# Edits to a minibinder against nucleoid-associated protein COX41_03405

The target is the bacterial nucleoid-associated protein COX41_03405.

Target sequence: MFDKMKQLMEMQKKMQEMKRELDNTNFEIASSDGLVKITMNGAQEVKDIIIQAGIQGLEKATLEKALKDAYNRAIKRSHELAAQKMKDITGFNIPGWL

Starting binder sequence: SESPEEARAKVKKFLKENDAKLQALKKAGDVQGLIALFEHVPQSSIDMFMNSPASEELQDELMDFLKKIAQAIINQ

All structures and binding outcomes here are predictions from a computed model of the interface, and none has been measured.

Step 1. E39D, in the binder's second helix, leaves predicted binding essentially unchanged. The glutamate lies against target K19 and forms a salt bridge with it. Aspartate, a methylene shorter, keeps the bridge and rests against target M15 instead. Either acid can apparently reach the flexible lysine, so the starting design remains the parent, the sequence on which the next edit is made.

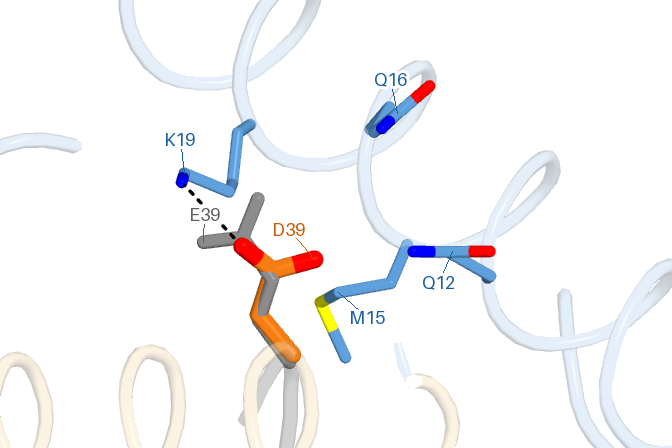
E39D, with the old side chain in gray, the new one in orange, and target Q12, M15, Q16 and K19 in blue. Dashes in these pictures mark polar contacts in a single prediction; the discussion ignores those that don't recur across predictions.

Step 2. K67R, in the third helix, scores level with the parent and is not kept. The lysine lies across target W97 and L98, in the C-terminal loop. Arginine retains only W97, while binder I35 picks up target M15 elsewhere. Both side chains offer a long aliphatic stem and a positive tip, which probably makes them similar partners for the tryptophan.

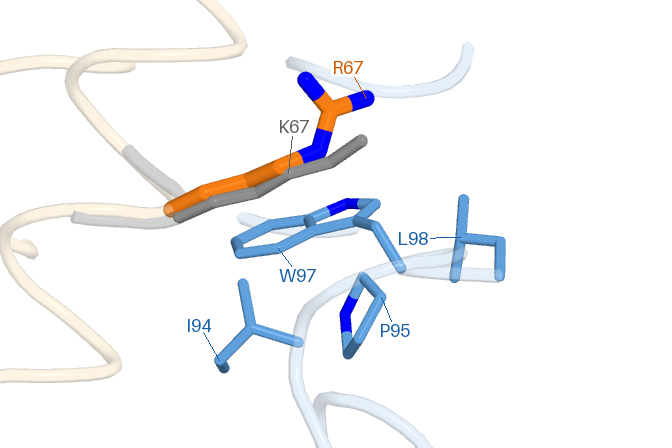
K67R beside target I94, P95, W97 and L98.

Step 3. I73H, near the end of the third helix, is expected to reduce affinity sharply. The isoleucine sits against A82 and M86 on a target helix. With histidine the model cannot place the binder reliably, so there are no new contacts to read. A flat, polar imidazole is plausibly a poor match for this nonpolar patch, and I73 stays.

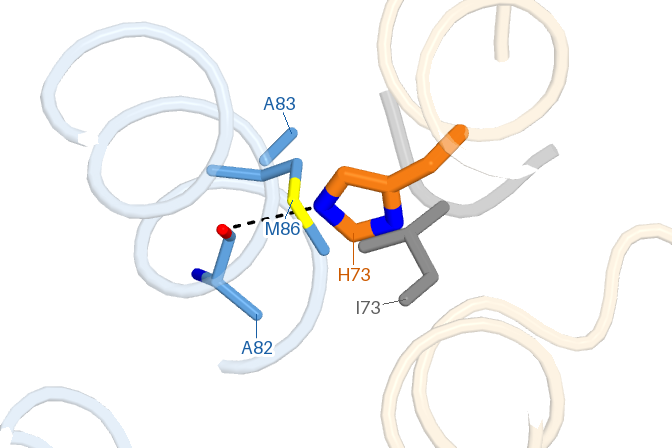
I73H with target A82, A83 and M86.

Step 4. With I74Y, one residue along, predicted binding is greatly reduced. The isoleucine contacts target M86 and K87. Tyrosine keeps both, reaches target L98 and forms a hydrogen bond to target T90, but binder M63 loses target Q7 and binder I73 loses target A82. The likely reading is that accommodating the ring shifts the third helix, at a cost the added contacts do not repay. The edit is dropped.

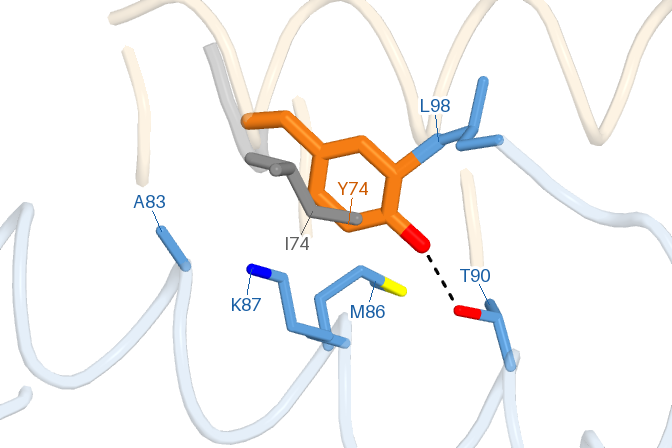
I74Y among target A83, M86, K87, T90 and L98.

Step 5. M63F, earlier in the third helix, makes no appreciable difference to predicted binding. The methionine touches K4, Q7 and L8 on the target's N-terminal helix, and phenylalanine holds those contacts while extending to target W97. There seems to be room for an aromatic ring here without any advantage in having one, so the parent keeps M63.

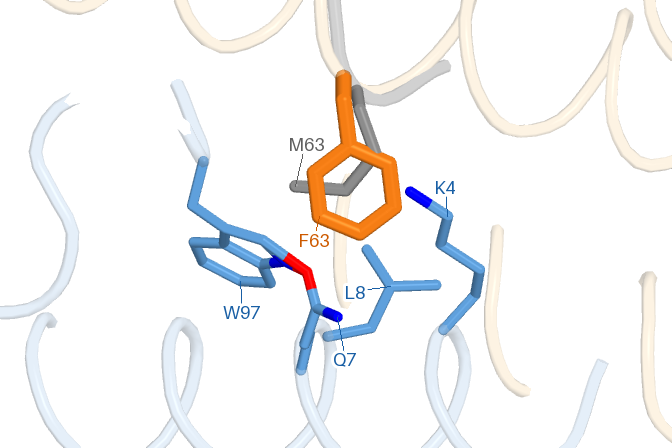
M63F alongside target K4, Q7, L8 and W97.

Step 6. I74D scores far below the parent and is discarded. Where isoleucine rests on target M86 and K87, the aspartate variant yields no dependable bound arrangement. One might expect an acid to pair with K87, but losing nonpolar surface and setting a charge beside M86 probably matter more. Taken with the tyrosine result, this suggests that position 74 needs a compact hydrophobic side chain.

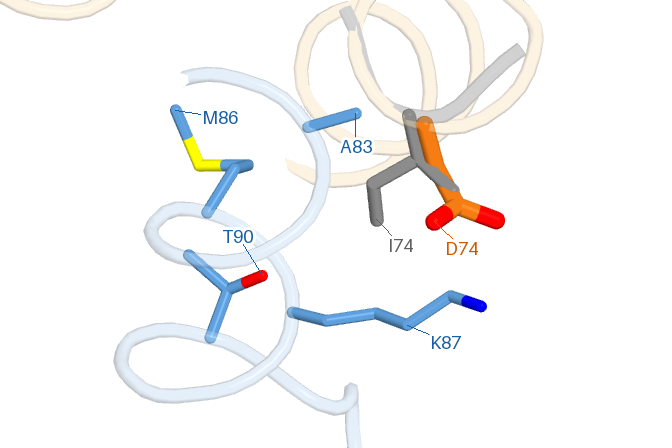
I74D with target A83, M86, K87 and T90.

Step 7. A54V, in the loop between the binder's second and third helices, is expected to enhance affinity. Neither alanine nor valine makes a persistent contact with the target, so the contacts do not explain the gain. A branched side chain might restrict the loop and help hold the flanking helices in place, though that is conjecture. The V54 variant becomes the parent.

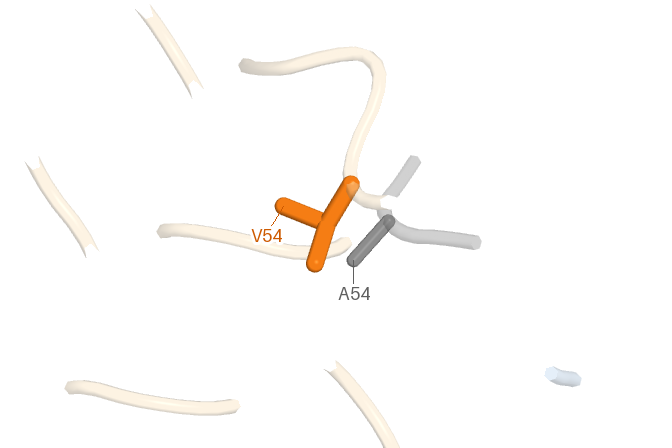
A54V, with no target residue close enough to be drawn.

Step 8. P42L, in the second helix, improves predicted binding. Proline contacts target L8 and Q12, and leucine adds target M11. Binder I46 also gains target Q12, while binder Q59 and M63 let go of target K4. Leucine probably fills this largely hydrophobic site better, and it restores the backbone NH that proline cannot offer a helix. This edit alone cannot separate the two effects. L42 is carried forward with V54.

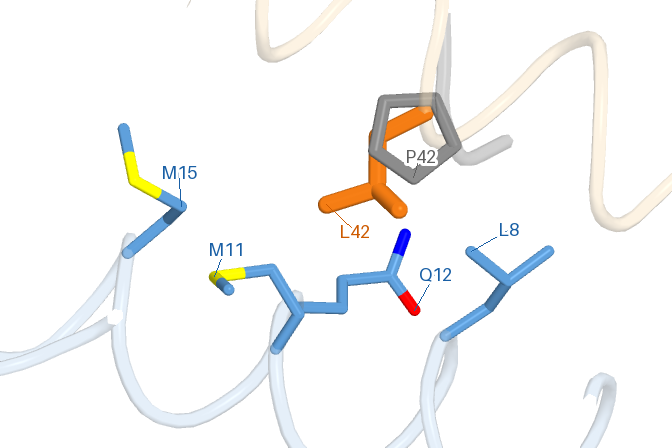
P42L facing target L8, M11, Q12 and M15.

Step 9. After D47S, further along the second helix, predicted binding is about the same. Neither the aspartate nor the serine engages the target consistently, so removing the charge has no direct interaction to disturb. The parent retains D47.

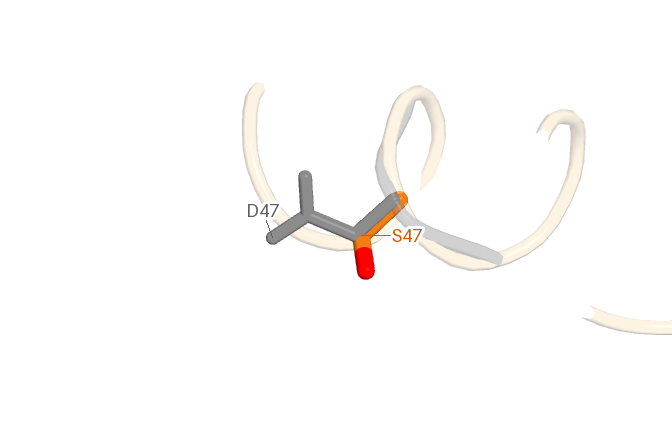
D47S, with no target residue within drawing distance.

Step 10. L42F is expected to reduce affinity by a large margin. Phenylalanine still meets target L8 and M11 but gives up the leucine's contact with target Q12, and binder I46 comes away from target M9. Binder Q32 gains a hydrogen bond to the backbone of target G42, and binder M63 regains target K4. Such scattered changes suggest that the rigid ring forces the binder to reseat. Of the residues tried here, leucine appears to fit best, and it stays.

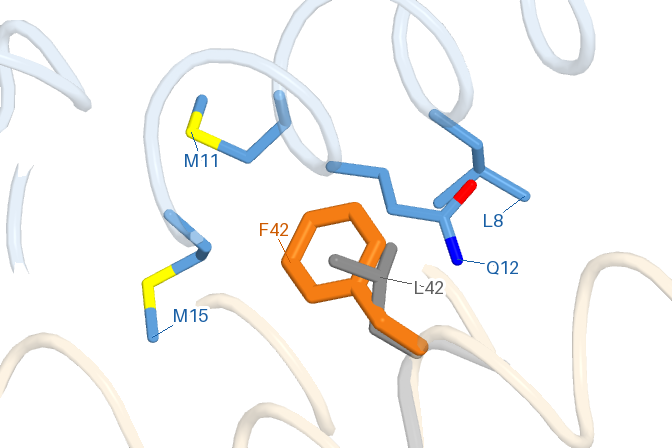
L42F facing target L8, M11, Q12 and M15.

Step 11. I73V scores on a par with the parent and is not adopted. In this parent the isoleucine touches only target M86, whereas valine touches target A82 as well. Binder I74 gains target A83, and binder F38 trades target M11 for T90. Set against the histidine result, this suggests that aliphatic character matters more at position 73 than exact length.

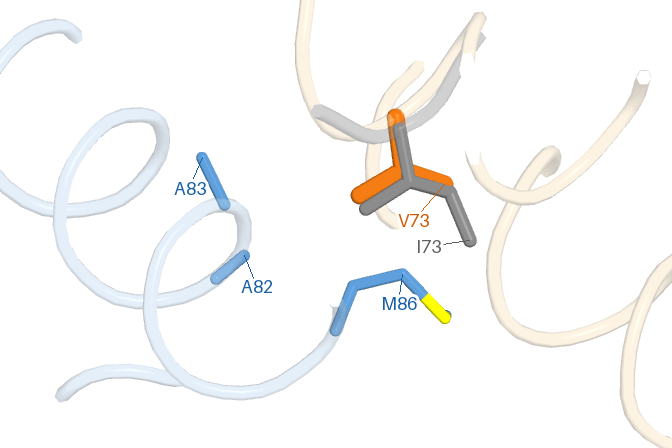
I73V next to target A82, A83 and M86.

Step 12. M63F, now in a parent carrying V54 and L42, again leaves predicted binding unchanged. Methionine here contacts target Q7 and L8, and phenylalanine adds target K4 and W97. Elsewhere binder E39 gains target M15 and binder Q32 loses target Q44. The ring's wider footprint brings no evident benefit in either background, so M63 remains.

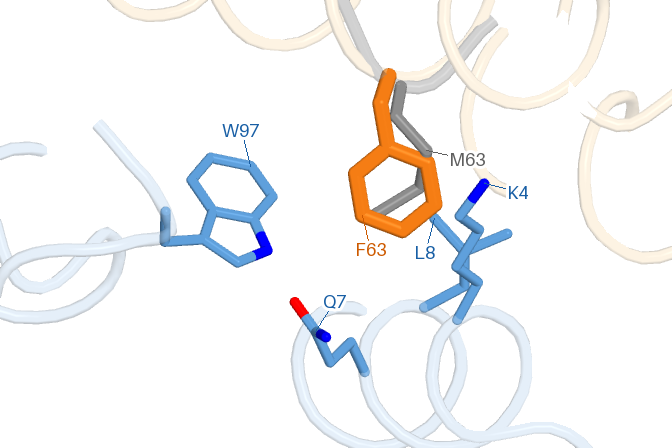
M63F with target K4, Q7, L8 and W97.

Step 13. E56S, at the beginning of the third helix, is predicted to have little effect on affinity. The glutamate's salt bridge to target K4 gives way to hydrogen bonds with the same residue, involving both backbone and side chain, and binder M63 also regains contact with that lysine. One polar arrangement seems to substitute for the other. The parent keeps E56.

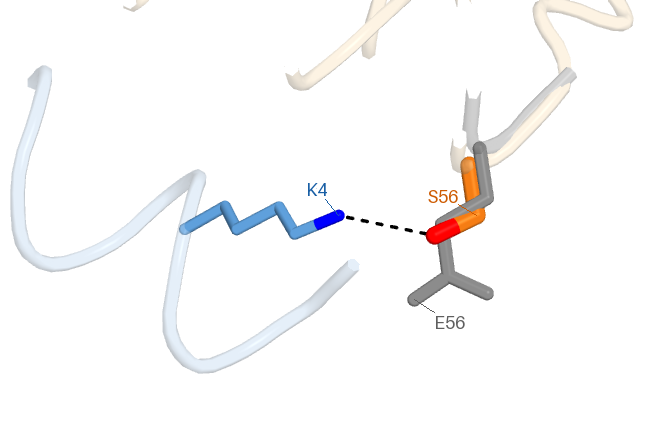
E56S near target K4.

Step 14. With M63I, predicted binding holds steady. The branched isoleucine lacks the methionine's contacts with target Q7 and L8 and touches only target K4. That they can be traded away so cheaply suggests that they contribute little from this position. The edit is not carried forward.

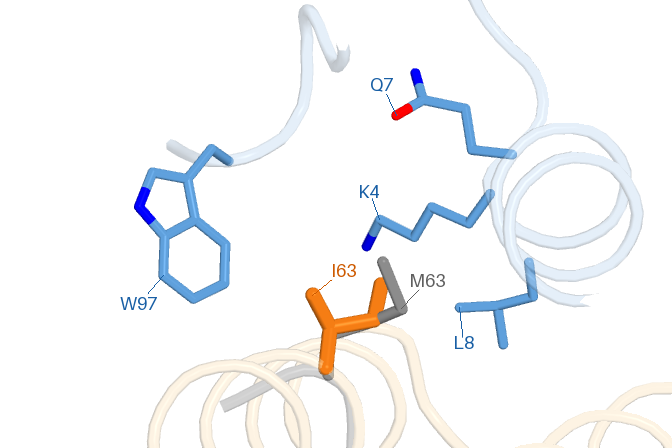
M63I beside target K4, Q7, L8 and W97.

Step 15. Q32R, early in the second helix, scores about even with the parent. Glutamine lies against A43 and Q44 in a target loop, and arginine keeps only Q44. The added positive charge makes no salt bridge, which may be why it brings nothing. Binder Q32 is retained.

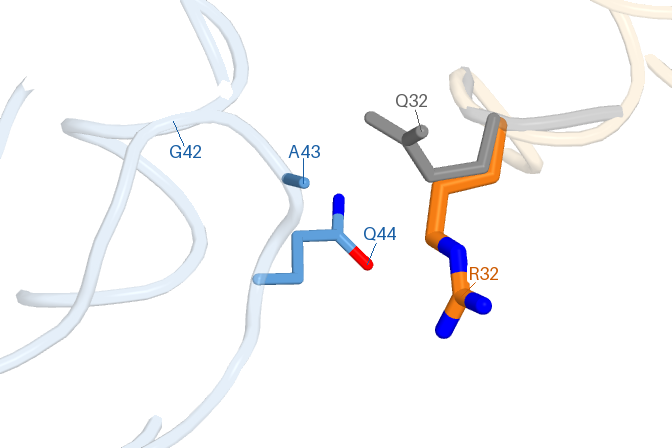
Q32R by target G42, A43 and Q44.

Step 16. L66M, in the middle of the third helix, is expected to leave affinity where it is. Leucine contacts target W97. The longer, more flexible methionine reaches target L8 too, and binder M63 recovers target K4. Both residues give the tryptophan a hydrophobic neighbour, which may be all this site needs, and the parent stays as it is.

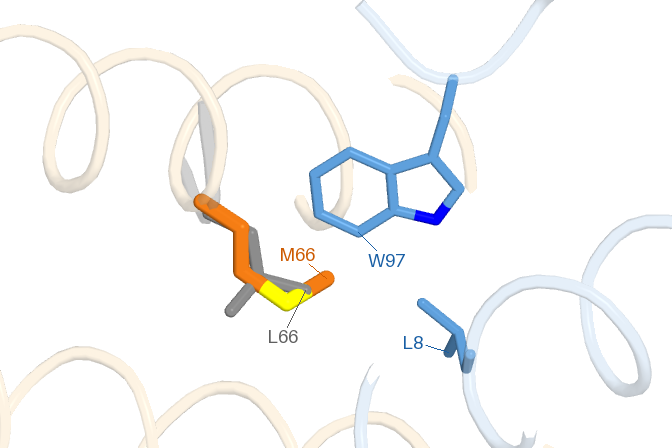
L66M with target L8 and W97.

Step 17. M63Q also produces no clear change in predicted binding. Glutamine gives up the methionine's contact with target L8, touches target K4 and forms a hydrogen bond to target Q7. Binder I35, E39 and Q59 gain target K19, M15 and K4, respectively. Position 63 has now accepted aromatic, branched and polar side chains, as one would expect at a permissive edge of the interface. Methionine is kept.

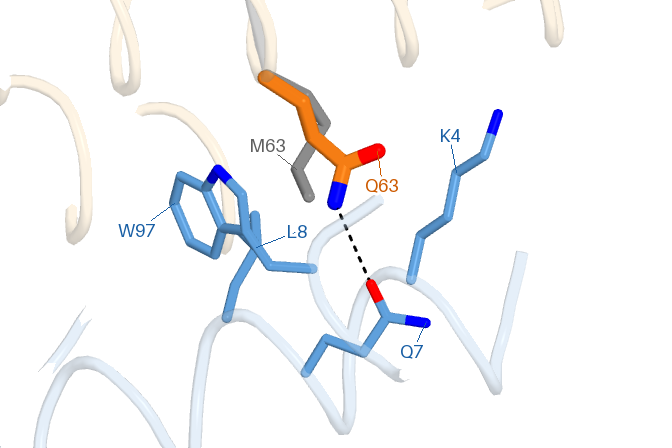
M63Q alongside target K4, Q7, L8 and W97.

Step 18. L34R, in the second helix, scores above the parent. Neither side chain has a lasting contact with the target, so the interface offers no direct explanation. If the position is exposed, arginine may suit it better than leucine, or the charge may help the binder's own fold, but both ideas are speculative. R34 joins L42 and V54 in the new parent.

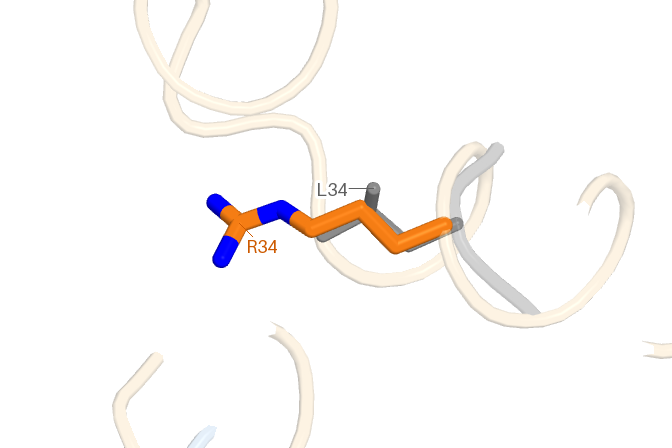
L34R, with no target residue near enough to show.

Step 19. For M50K, late in the second helix, predicted binding is unchanged. Both methionine and lysine lean on target M5, and in the variant binder I74 also reaches target F92. The lysine's methylenes can presumably stand in for methionine while its charged tip stays in solvent. The edit is not kept.

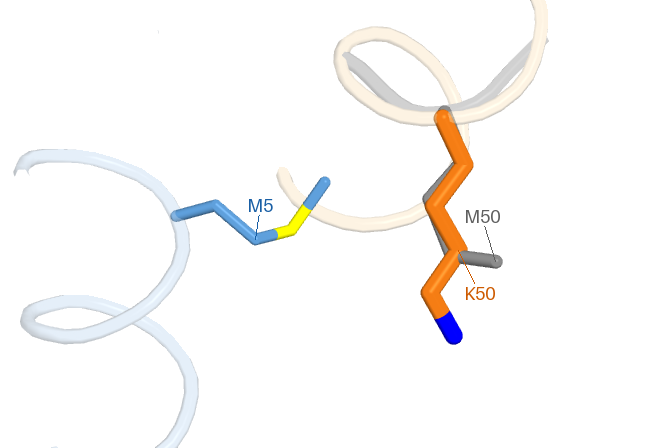
M50K next to target M5.

The best design of the series is the one from step 18, carrying L34R, P42L and A54V. It scores far above the start, and its interface is predicted with confidence.

Final binder sequence: SESPEEARAKVKKFLKENDAKLQALKKAGDVQGRIALFEHVLQSSIDMFMNSPVSEELQDELMDFLKKIAQAIINQ

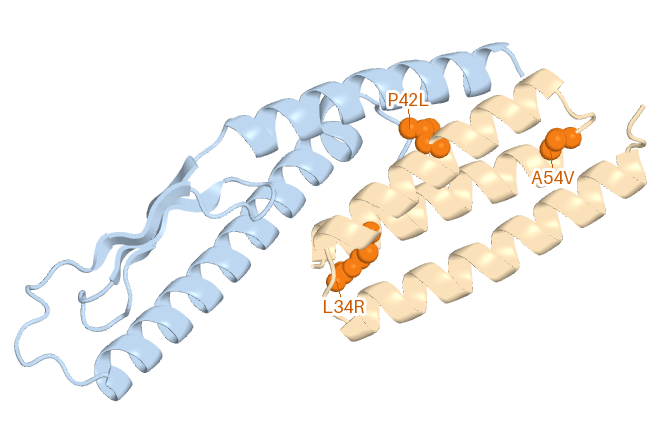
The final complex, with the target in pale blue, the binder in pale orange, and the side chains changed by L34R, P42L and A54V as orange spheres.

The predictions favor a binder whose second and third helices present a closely fitted hydrophobic face to this methionine-rich target. Binder I35, F38, L42, I46 and F49 follow the target's N-terminal helix from M5 to M18. Binder F38, L66 and K67 meet target W97, while binder A70, I73 and I74 gather around target M86. Several of these residues were never edited, so their roles rest on the modelled structure alone. Among those that were, the demanding positions are 42, 73 and 74, and each favors a modestly sized aliphatic side chain: leucine at 42, isoleucine or valine at 73, and isoleucine at 74.

Polar contacts border that face, with binder E39 pairing with target K19, binder Q43 with target Q12, and binder E56 and D60 with target K4. Aspartate serves about as well at 39, as does serine at 56, and binder positions 32, 47, 50, 63, 66 and 67 tolerate the replacements tried. Away from the contacts, the predictions favor V54 and R34 in the binder, for reasons the interface does not reveal. They argue against proline at 42, and strongly against phenylalanine at 42, histidine at 73, and tyrosine or aspartate at 74, even where the larger residue touches more of the target.